# Nanobody substitutions at the surface of an actinomycete Rieske domain

The target was a Rieske domain-containing protein from Actinomycetes. Its binding site consisted mainly of β-strands and adjoining loops, with a hydrophobic patch bordered by acidic side chains.

Target sequence: MAEPLPEQFVAVAAEDELWDGEMASYEIDGSEVLLLRLDGEYRAYNGECPHQSTPLVEGELDGYTLTCRTHEWSFDARTGAGLNPAMARLRRHEVRLSDGCVWVSRSEERGIRS

Starting binder, a 122-residue nanobody (VHH): QVQLQESGGGLVQAGGSLRLSCAASGNISNIHFMGWYRQAPGKERELVAGIFDGGSTIYADSVKGRFTISRDNAKNTVYLQMNSLKPEDTAVYYCAVRLRSGGRYRVGGDYWGQGTQVTVSS

Predicted structure:
Amino acid sequence: MAEPLPEQFVAVAAEDELWDGEMASYEIDGSEVLLLRLDGEYRAYNGECPHQSTPLVEGELDGYTLTCRTHEWSFDARTGAGLNPAMARLRRHEVRLSDGCVWVSRSEERGIRS
Amino acid sequence: QVQLQESGGGLVQAGGSLRLSCAASGNISNIHFMGWYRQAPGKERELVAGIFDGGSTIYADSVKGRFTISRDNAKNTVYLQMNSLKPEDTAVYYCAVRLRSGGRYRVGGDYWGQGTQVTVSS
Repeated sequence: MAEPLPEQFVAVAAEDELWDGEMASYEIDGSEVLLLRLDGEYRAYNGECPHQSTPLVEGELDGYTLTCRTHEWSFDARTGAGLNPAMARLRRHEVRLSDGCVWVSRSEERGIRS
Repeated sequence: QVQLQESGGGLVQAGGSLRLSCAASGNISNIHFMGWYRQAPGKERELVAGIFDGGSTIYADSVKGRFTISRDNAKNTVYLQMNSLKPEDTAVYYCAVRLRSGGRYRVGGDYWGQGTQVTVSS
């Protein structure tokens, strides 16, 4: 498997660093990025809640529901889709596993835009 | 606020060894990651080896069995022992350090060294 390029990805964590149900925040290029693990798979999102930019890592991950601390906006942690409000969406970063390490893309994936 | 001092690079014959060092100083607490990257002319920078604060080490496939990373926590220093060097190991080697910035679950961005040249002649 081709190794992720450091110009495009950051090696943020050892592959065994987080357990299922855990999350952590990493600063990438001055922006906060949330990494979480569910069902043995890592997912990464912009680390600020879309409402008022509260750090998502300060919230709660309960099952598949990620809840922001401040106004309790909630998201499906598997996809980033809003649950309440349903129109909200987390911005996703690509994750790759390579060399025993979790790599997270520096750029967000493109989302649906009007 | 964090300074990295790299040393140990140079010119070596194929089959030889070098030991790189990177000492971190300044406003340092809770180092999450220390590691080495390299960039050869005309190639992208790549991860060579890293060590996380939980003790896990990682190595690029191209260096496994030849390079060993270690750290001295008392000195905030990471070492890369490079054995059985090959001409394709020729590159500028960069140290990178990352700190935990707010509790166990928050990690800051990378601090980078200026790089040290390693040249392996055949």

Residues were numbered sequentially along each chain, not by an antibody convention. All structures were predicted, and effects on binding were computed from those models rather than measured. Each variant was made from the best design up to that point, called the baseline, and compared with it.

## The acidic rim and the hydrophobic patch

Variant 1 carried G109L in CDR3, where the binder's glycine had only grazed target E27. Here the substitution sharply lowered predicted binding. The variant could not be placed reliably on the target, so its contacts were unknown. A bulky, nonpolar leucine may have been poorly suited to this polar edge of the site.

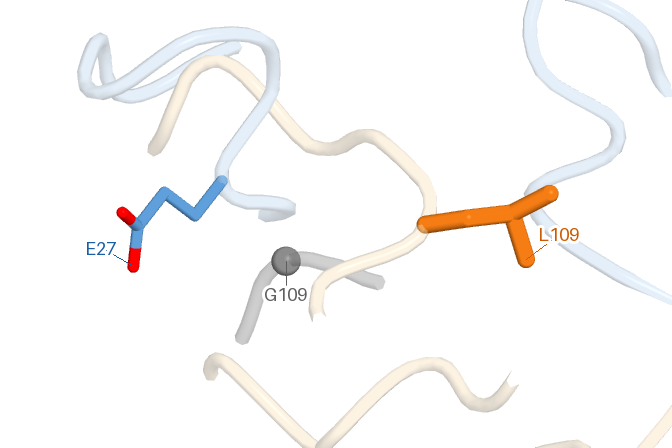
G109L near target E27, with the variant laid onto the baseline pose and the old side chain in gray, the new one in orange and target residues in blue. Only one of the repeated predictions is pictured each time, with dashes for its possible hydrogen bonds; the text counts only contacts that most of the models share.

Variant 2 carried I58L in CDR2, where the isoleucine had rested against target D99 and C101. Versus the baseline, it was predicted to bind better. The leucine kept the contact with target C101 and exchanged D99 for W103. Moving the branch point one carbon outward probably let the side chain reach the indole ring, a more suitable partner for a hydrocarbon than an aspartate. I58L was carried forward.

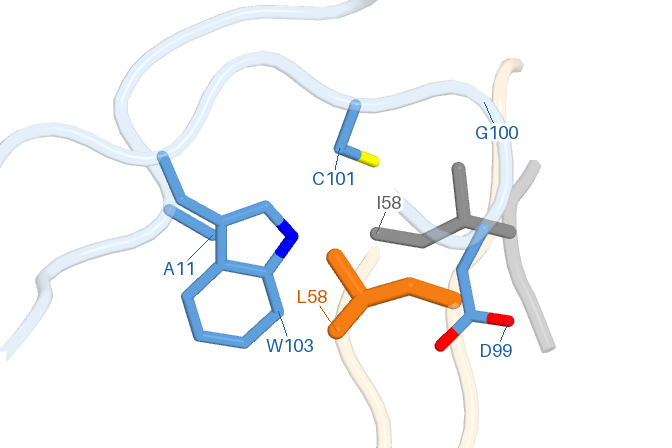
I58L among target A11, D99, G100, C101 and W103.

Variant 3 introduced R100N into CDR3, replacing an arginine that had formed a salt bridge with target E17. With this substitution in the binder, computed affinity fell steeply. No dependable binding arrangement emerged. Asparagine is short, neutral and polar, but the result did not distinguish loss of the salt bridge from an effect of asparagine itself on the loop.

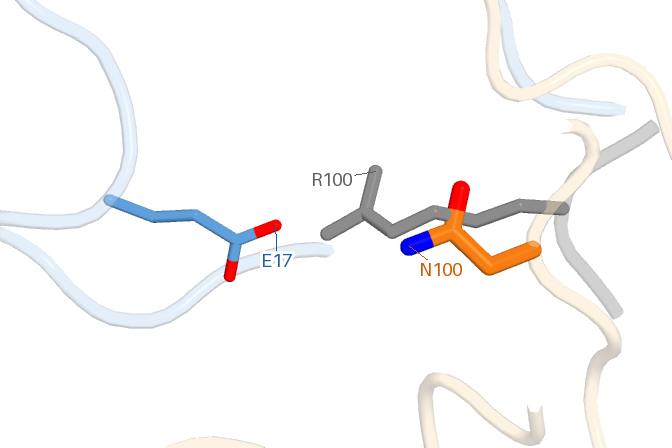
R100N beside target E17.

Variant 4 carried F52R in CDR2, where the phenylalanine had lain across target V12, A13, A14 and C101. Compared with the baseline, it was expected to be much the weaker binder. Its position on the target was unresolved. A flexible, charged side chain was presumably a poor replacement for a flat ring on these small, nonpolar residues.

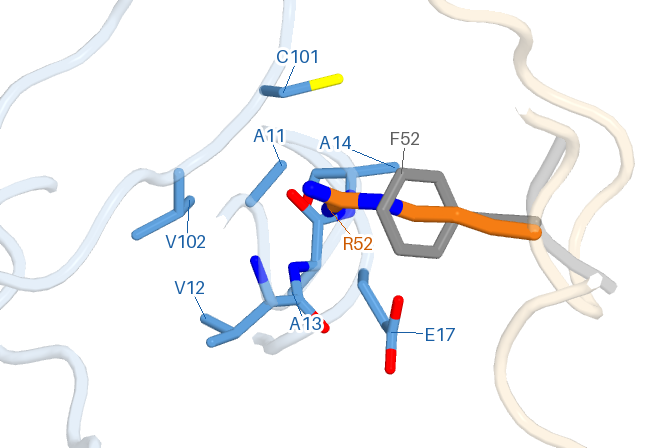
F52R, superimposed on the baseline pose, near target A11 to A14, E17, C101 and V102.

## CDR3 arginines along the target strands

Variant 5 carried R98Y, at a binder arginine that had donated a hydrogen bond to the backbone of target A11. In the model, the substitution appeared to leave the nanobody far worse at binding. No reliable complex was obtained. Tyrosine can also donate a hydrogen bond, but its rigid ring may have been unable to bring the hydroxyl to the same place.

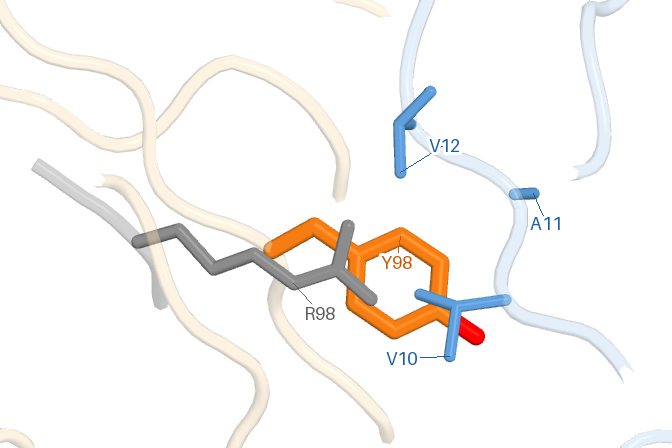
R98Y next to target V10, A11 and V12.

Variant 6 altered the same partner of the target A11 backbone with R98Q. Here the substitution greatly reduced modelled binding. The binder's placement was again uncertain. Since neither an aromatic donor nor a flexible amide could stand in, the position probably depended on the reach or positive charge of arginine.

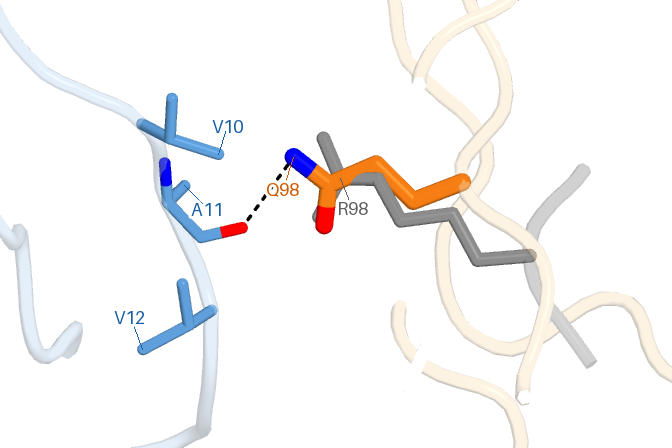
R98Q alongside target V10, A11 and V12.

Variant 7 combined R106Q/G109E. Binder R106 had formed salt bridges with target E32 and E58 and leaned on V57, while binder G109 had lightly touched target E27. Relative to the baseline, the pair was predicted to bind far worse. New contacts could not be assigned. Removing a positive charge and adding a negative one near an acidic surface was a plausible cause, although the effects of the two substitutions could not be separated.

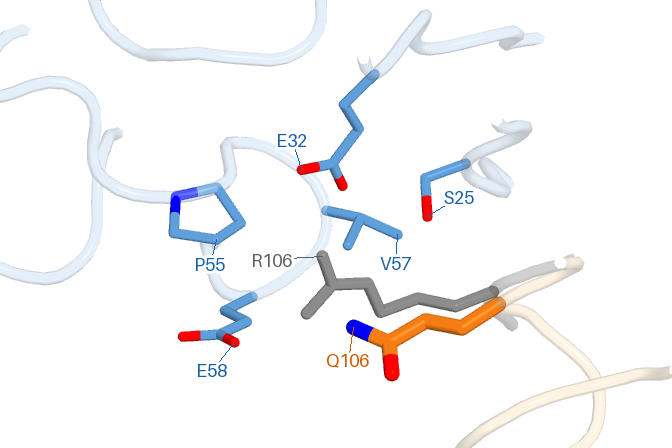
R106Q with target S25, E32, P55, V57 and E58.

## CDR2 packing and the central CDR3 contacts

Variant 8 carried F52Y, adding a hydroxyl to the binder ring that had covered target V12, A13, A14 and C101. When it was introduced, predicted affinity dropped sharply. The model gave no trustworthy orientation for the binder. The hydroxyl may have been difficult to accommodate against a closely fitting, nonpolar surface.

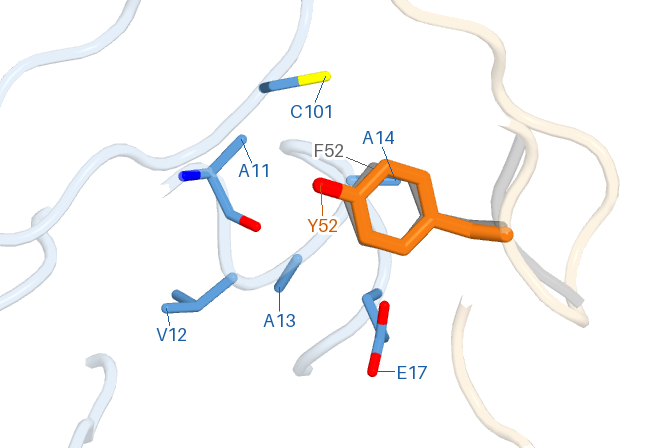
F52Y, laid onto the baseline pose, with target A11 to A14, E17 and C101.

Variant 9 combined F52I/L58R. Binder F52 had contacted target V12 to A14 and C101, and binder L58 had contacted target C101 and W103. Versus the baseline, the variant was predicted to be by far the weaker binder. It had no well-defined position on the target. Losing the ring while placing a charge nearby probably disrupted hydrophobic packing, but neither substitution could be blamed individually.

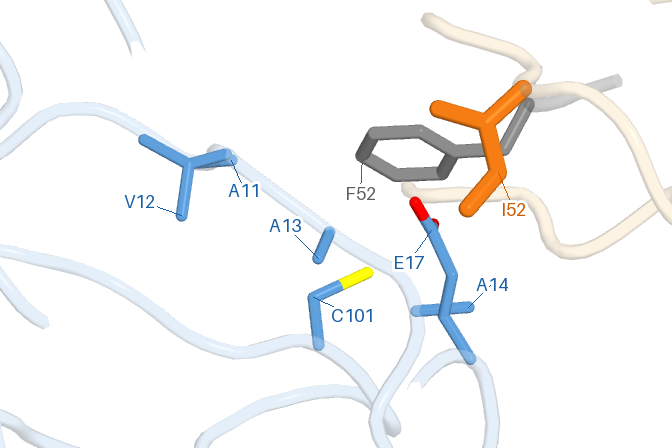
F52I, overlaid on the baseline pose, near target A11 to A14, E17 and C101.

Variant 10 combined S56V/Y105K. In CDR2, S56 had scarcely reached target A14. In CDR3, Y105 had rested on target A24 and shared a backbone-to-backbone hydrogen bond with S25. In the model, the pair appeared to leave the nanobody better at binding.

Binder V56 now sat against target A14, and binder K105 kept the backbone bond to target S25 while contacting V57 in place of A24. Valine plausibly suited the alanine methyl group, and lysine offered an aliphatic stem and a charge complementary to the acidic target. Either or both could have produced the gain, and both were carried forward.

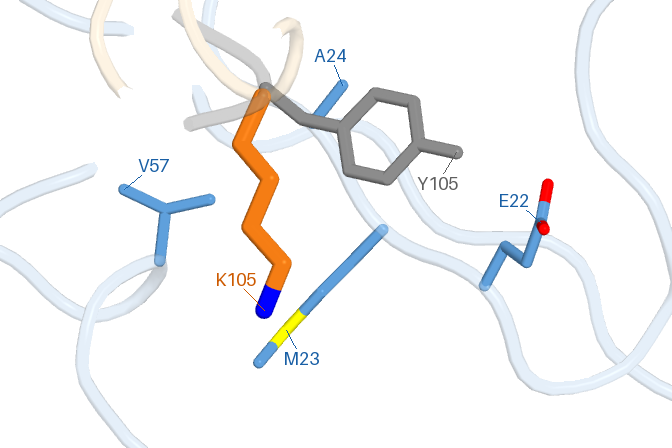
Y105K with target E22, M23, A24 and V57.

Variant 11 carried F52V. In the updated baseline, the binder's ring lay on target A11, V12, A13 and C101. Here the substitution lowered computed binding by a wide margin. No credible complex resulted. Valine preserved the nonpolar character but was probably too small to span the patch.

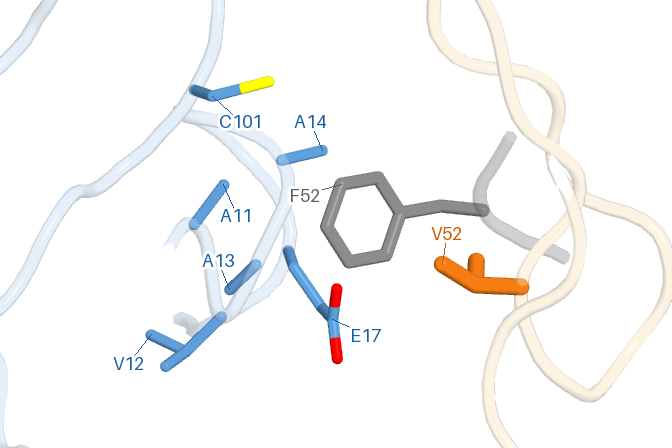
F52V facing target A11 to A14, E17 and C101.

Variant 12 carried R100F, replacing the binder arginine paired with target E17. Against the baseline, it was predicted to bind about equally well and was not retained. The phenylalanine made no consistent target contact, and binder framework residue D61 now lay near the like-charged target D99. The salt bridge therefore seemed dispensable in this background. The contacts did not explain why phenylalanine was tolerated when asparagine, on an earlier baseline, was not.

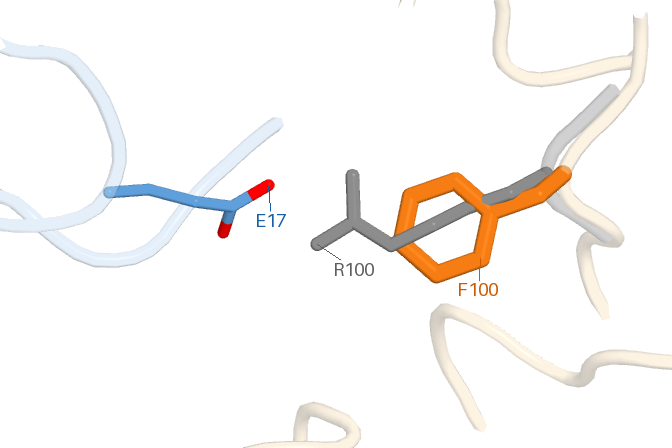
R100F near target E17.

## The acidic loop and the aromatic contact in CDR2

Variant 13 carried G109D, at the CDR3 glycine that still made only marginal contact with target E27. With aspartate in the binder, modelled affinity rose. The new residue lay against target E27 and I28 and hydrogen-bonded to the backbone of D29 and G30. These interactions apparently outweighed its proximity to the negative charges of target E27 and D29. A short carboxylate can accept hydrogen bonds from backbone amides in a loop, which leucine's side chain cannot. The longer glutamate had been tested only with R106Q, so its own effect remained unknown. G109D was carried forward.

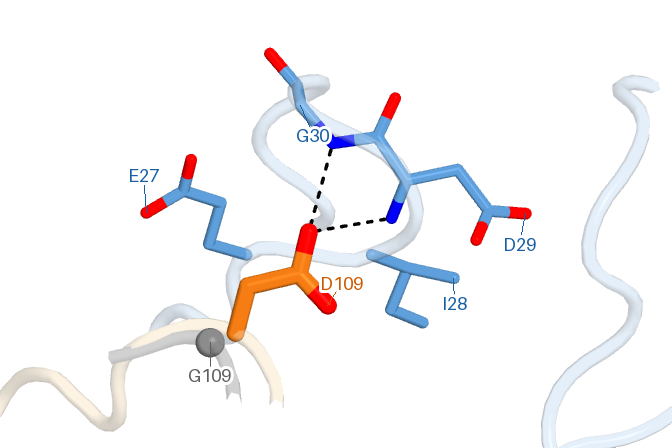
G109D with target E27, I28, D29 and G30.

Variant 14 combined F52W/L58Q. Binder F52 had covered target A11 to A13 and C101, and binder L58 had rested on target C101 and W103. Compared with the baseline, the variant was expected to be a much weaker binder.

The tryptophan kept the ring's contacts and added target A14. The glutamine touched target G100 and C101 and hydrogen-bonded to the G100 backbone, but no longer reached W103. Elsewhere, binder V56 lost its contact with target A14, and binder K64 lost a salt bridge with target D99. The larger ring may have displaced its neighbor while glutamine gave up hydrophobic packing, although neither substitution was tested alone.

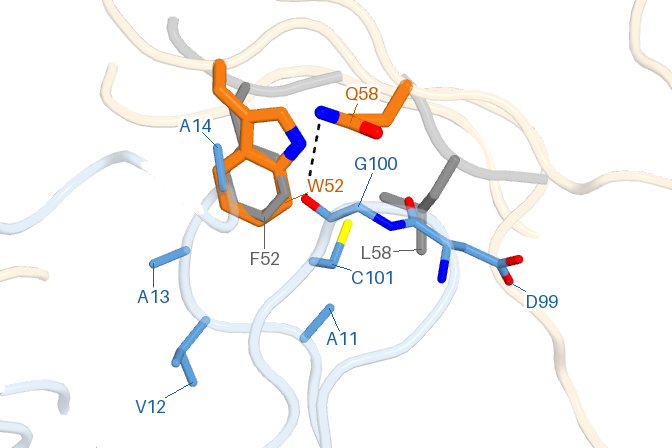
F52W/L58Q with target A11 to A14, D99, G100 and C101.

Variant 15 repeated F52V on the baseline containing G109D, again removing the ring from target A11 to A13 and C101. In the model, it appeared to leave the nanobody far poorer at binding. The binder's orientation was once more undetermined, suggesting that the added CDR3 contacts could not compensate for a small side chain here.

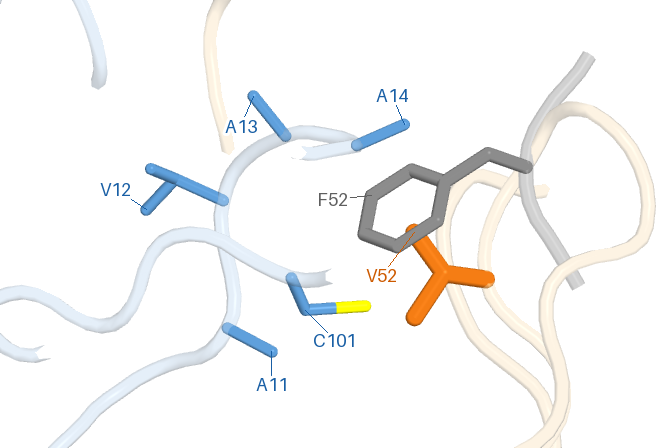
F52V beside target A11 to A14 and C101.

Variant 16 repeated F52Y on the same baseline, with the phenylalanine resting on target A11 to A13 and C101. Here the substitution lowered predicted binding, though less severely than in variant 8. The tyrosine lay on target V12, A13 and C101 and hydrogen-bonded to the A11 backbone, while binder L58 gained contact with target D99. The new bond probably did not repay the cost of stripping water from the hydroxyl and adjusting the packing.

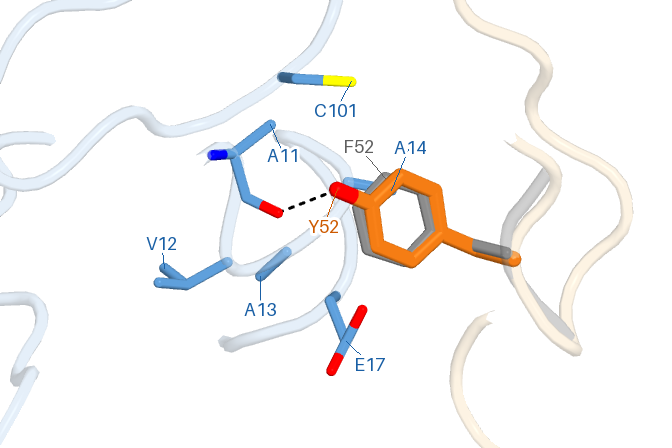
F52Y among target A11 to A14, E17 and C101.

Variant 17 combined F52D/G108L. Binder F52 had spanned target A11 to A13 and C101, and G108 in CDR3 had just brushed target E27. Versus the baseline, the pair was computed to bind far worse. No reliable placement was found. A carboxylate on the nonpolar patch was a likely liability, and leucine may have crowded the loop, but their separate contributions were unknown.

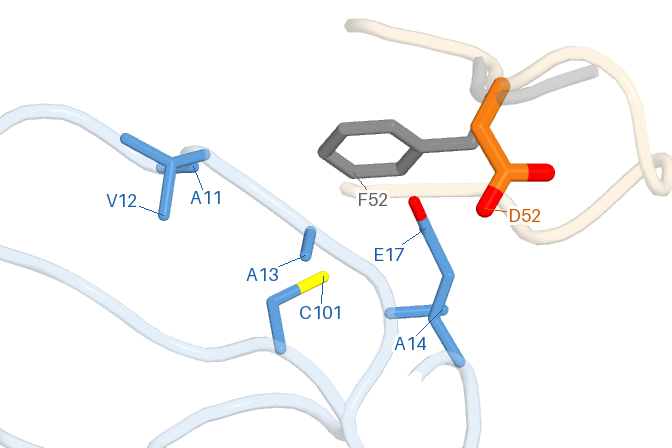
F52D, superimposed on the baseline pose, with target A11 to A14, E17 and C101.

## The interface as a whole

The best design was variant 13, which carried S56V/I58L/Y105K/G109D. It was predicted to bind far better than the starting nanobody, and its interface was modelled with confidence.

Final binder sequence: QVQLQESGGGLVQAGGSLRLSCAASGNISNIHFMGWYRQAPGKERELVAGIFDGGVTLYADSVKGRFTISRDNAKNTVYLQMNSLKPEDTAVYYCAVRLRSGGRKRVGDDYWGQGTQVTVSS

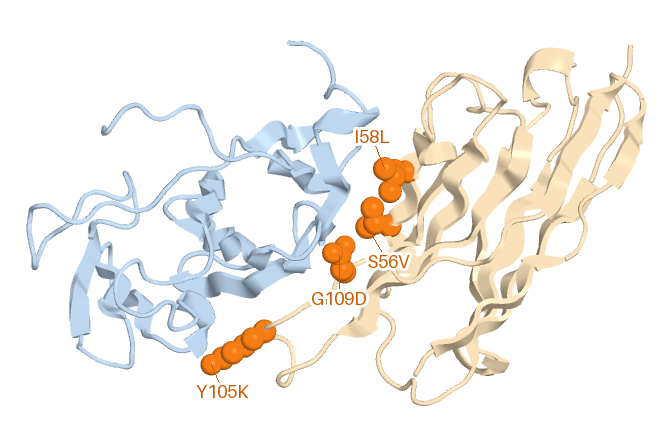
The whole final complex, with the target in pale blue, the binder in pale orange and the side chains that differ from the start as orange spheres.

On the hydrophobic patch, the predictions favored phenylalanine at binder position 52, lying over target A11 to A13 and C101. Every variant that replaced it fared worse, including those with other aromatic residues. Nearby, they favored aliphatic side chains: binder L58 against target C101 and W103, and binder V56 against target A14, although V56 was assessed only together with K105.

In CDR3, the favored design kept R98 bonded to the target A11 backbone and binder R106 paired with target E27 and E32. Binder K105 and V107 made backbone hydrogen bonds along the target strand from S25 to E27, and a short acceptor, binder D109, engaged the backbone of target D29 and G30. Binder position 100 tolerated phenylalanine in place of arginine, but not asparagine. The predictions argued against replacing binder F52 or R98 and against leucine at position 109. From paired substitutions only, they also cautioned against polar residues at binder position 58 and loss of the charge at 106. Added negative charge was favored on this acidic target where the side chain could form hydrogen bonds to the backbone.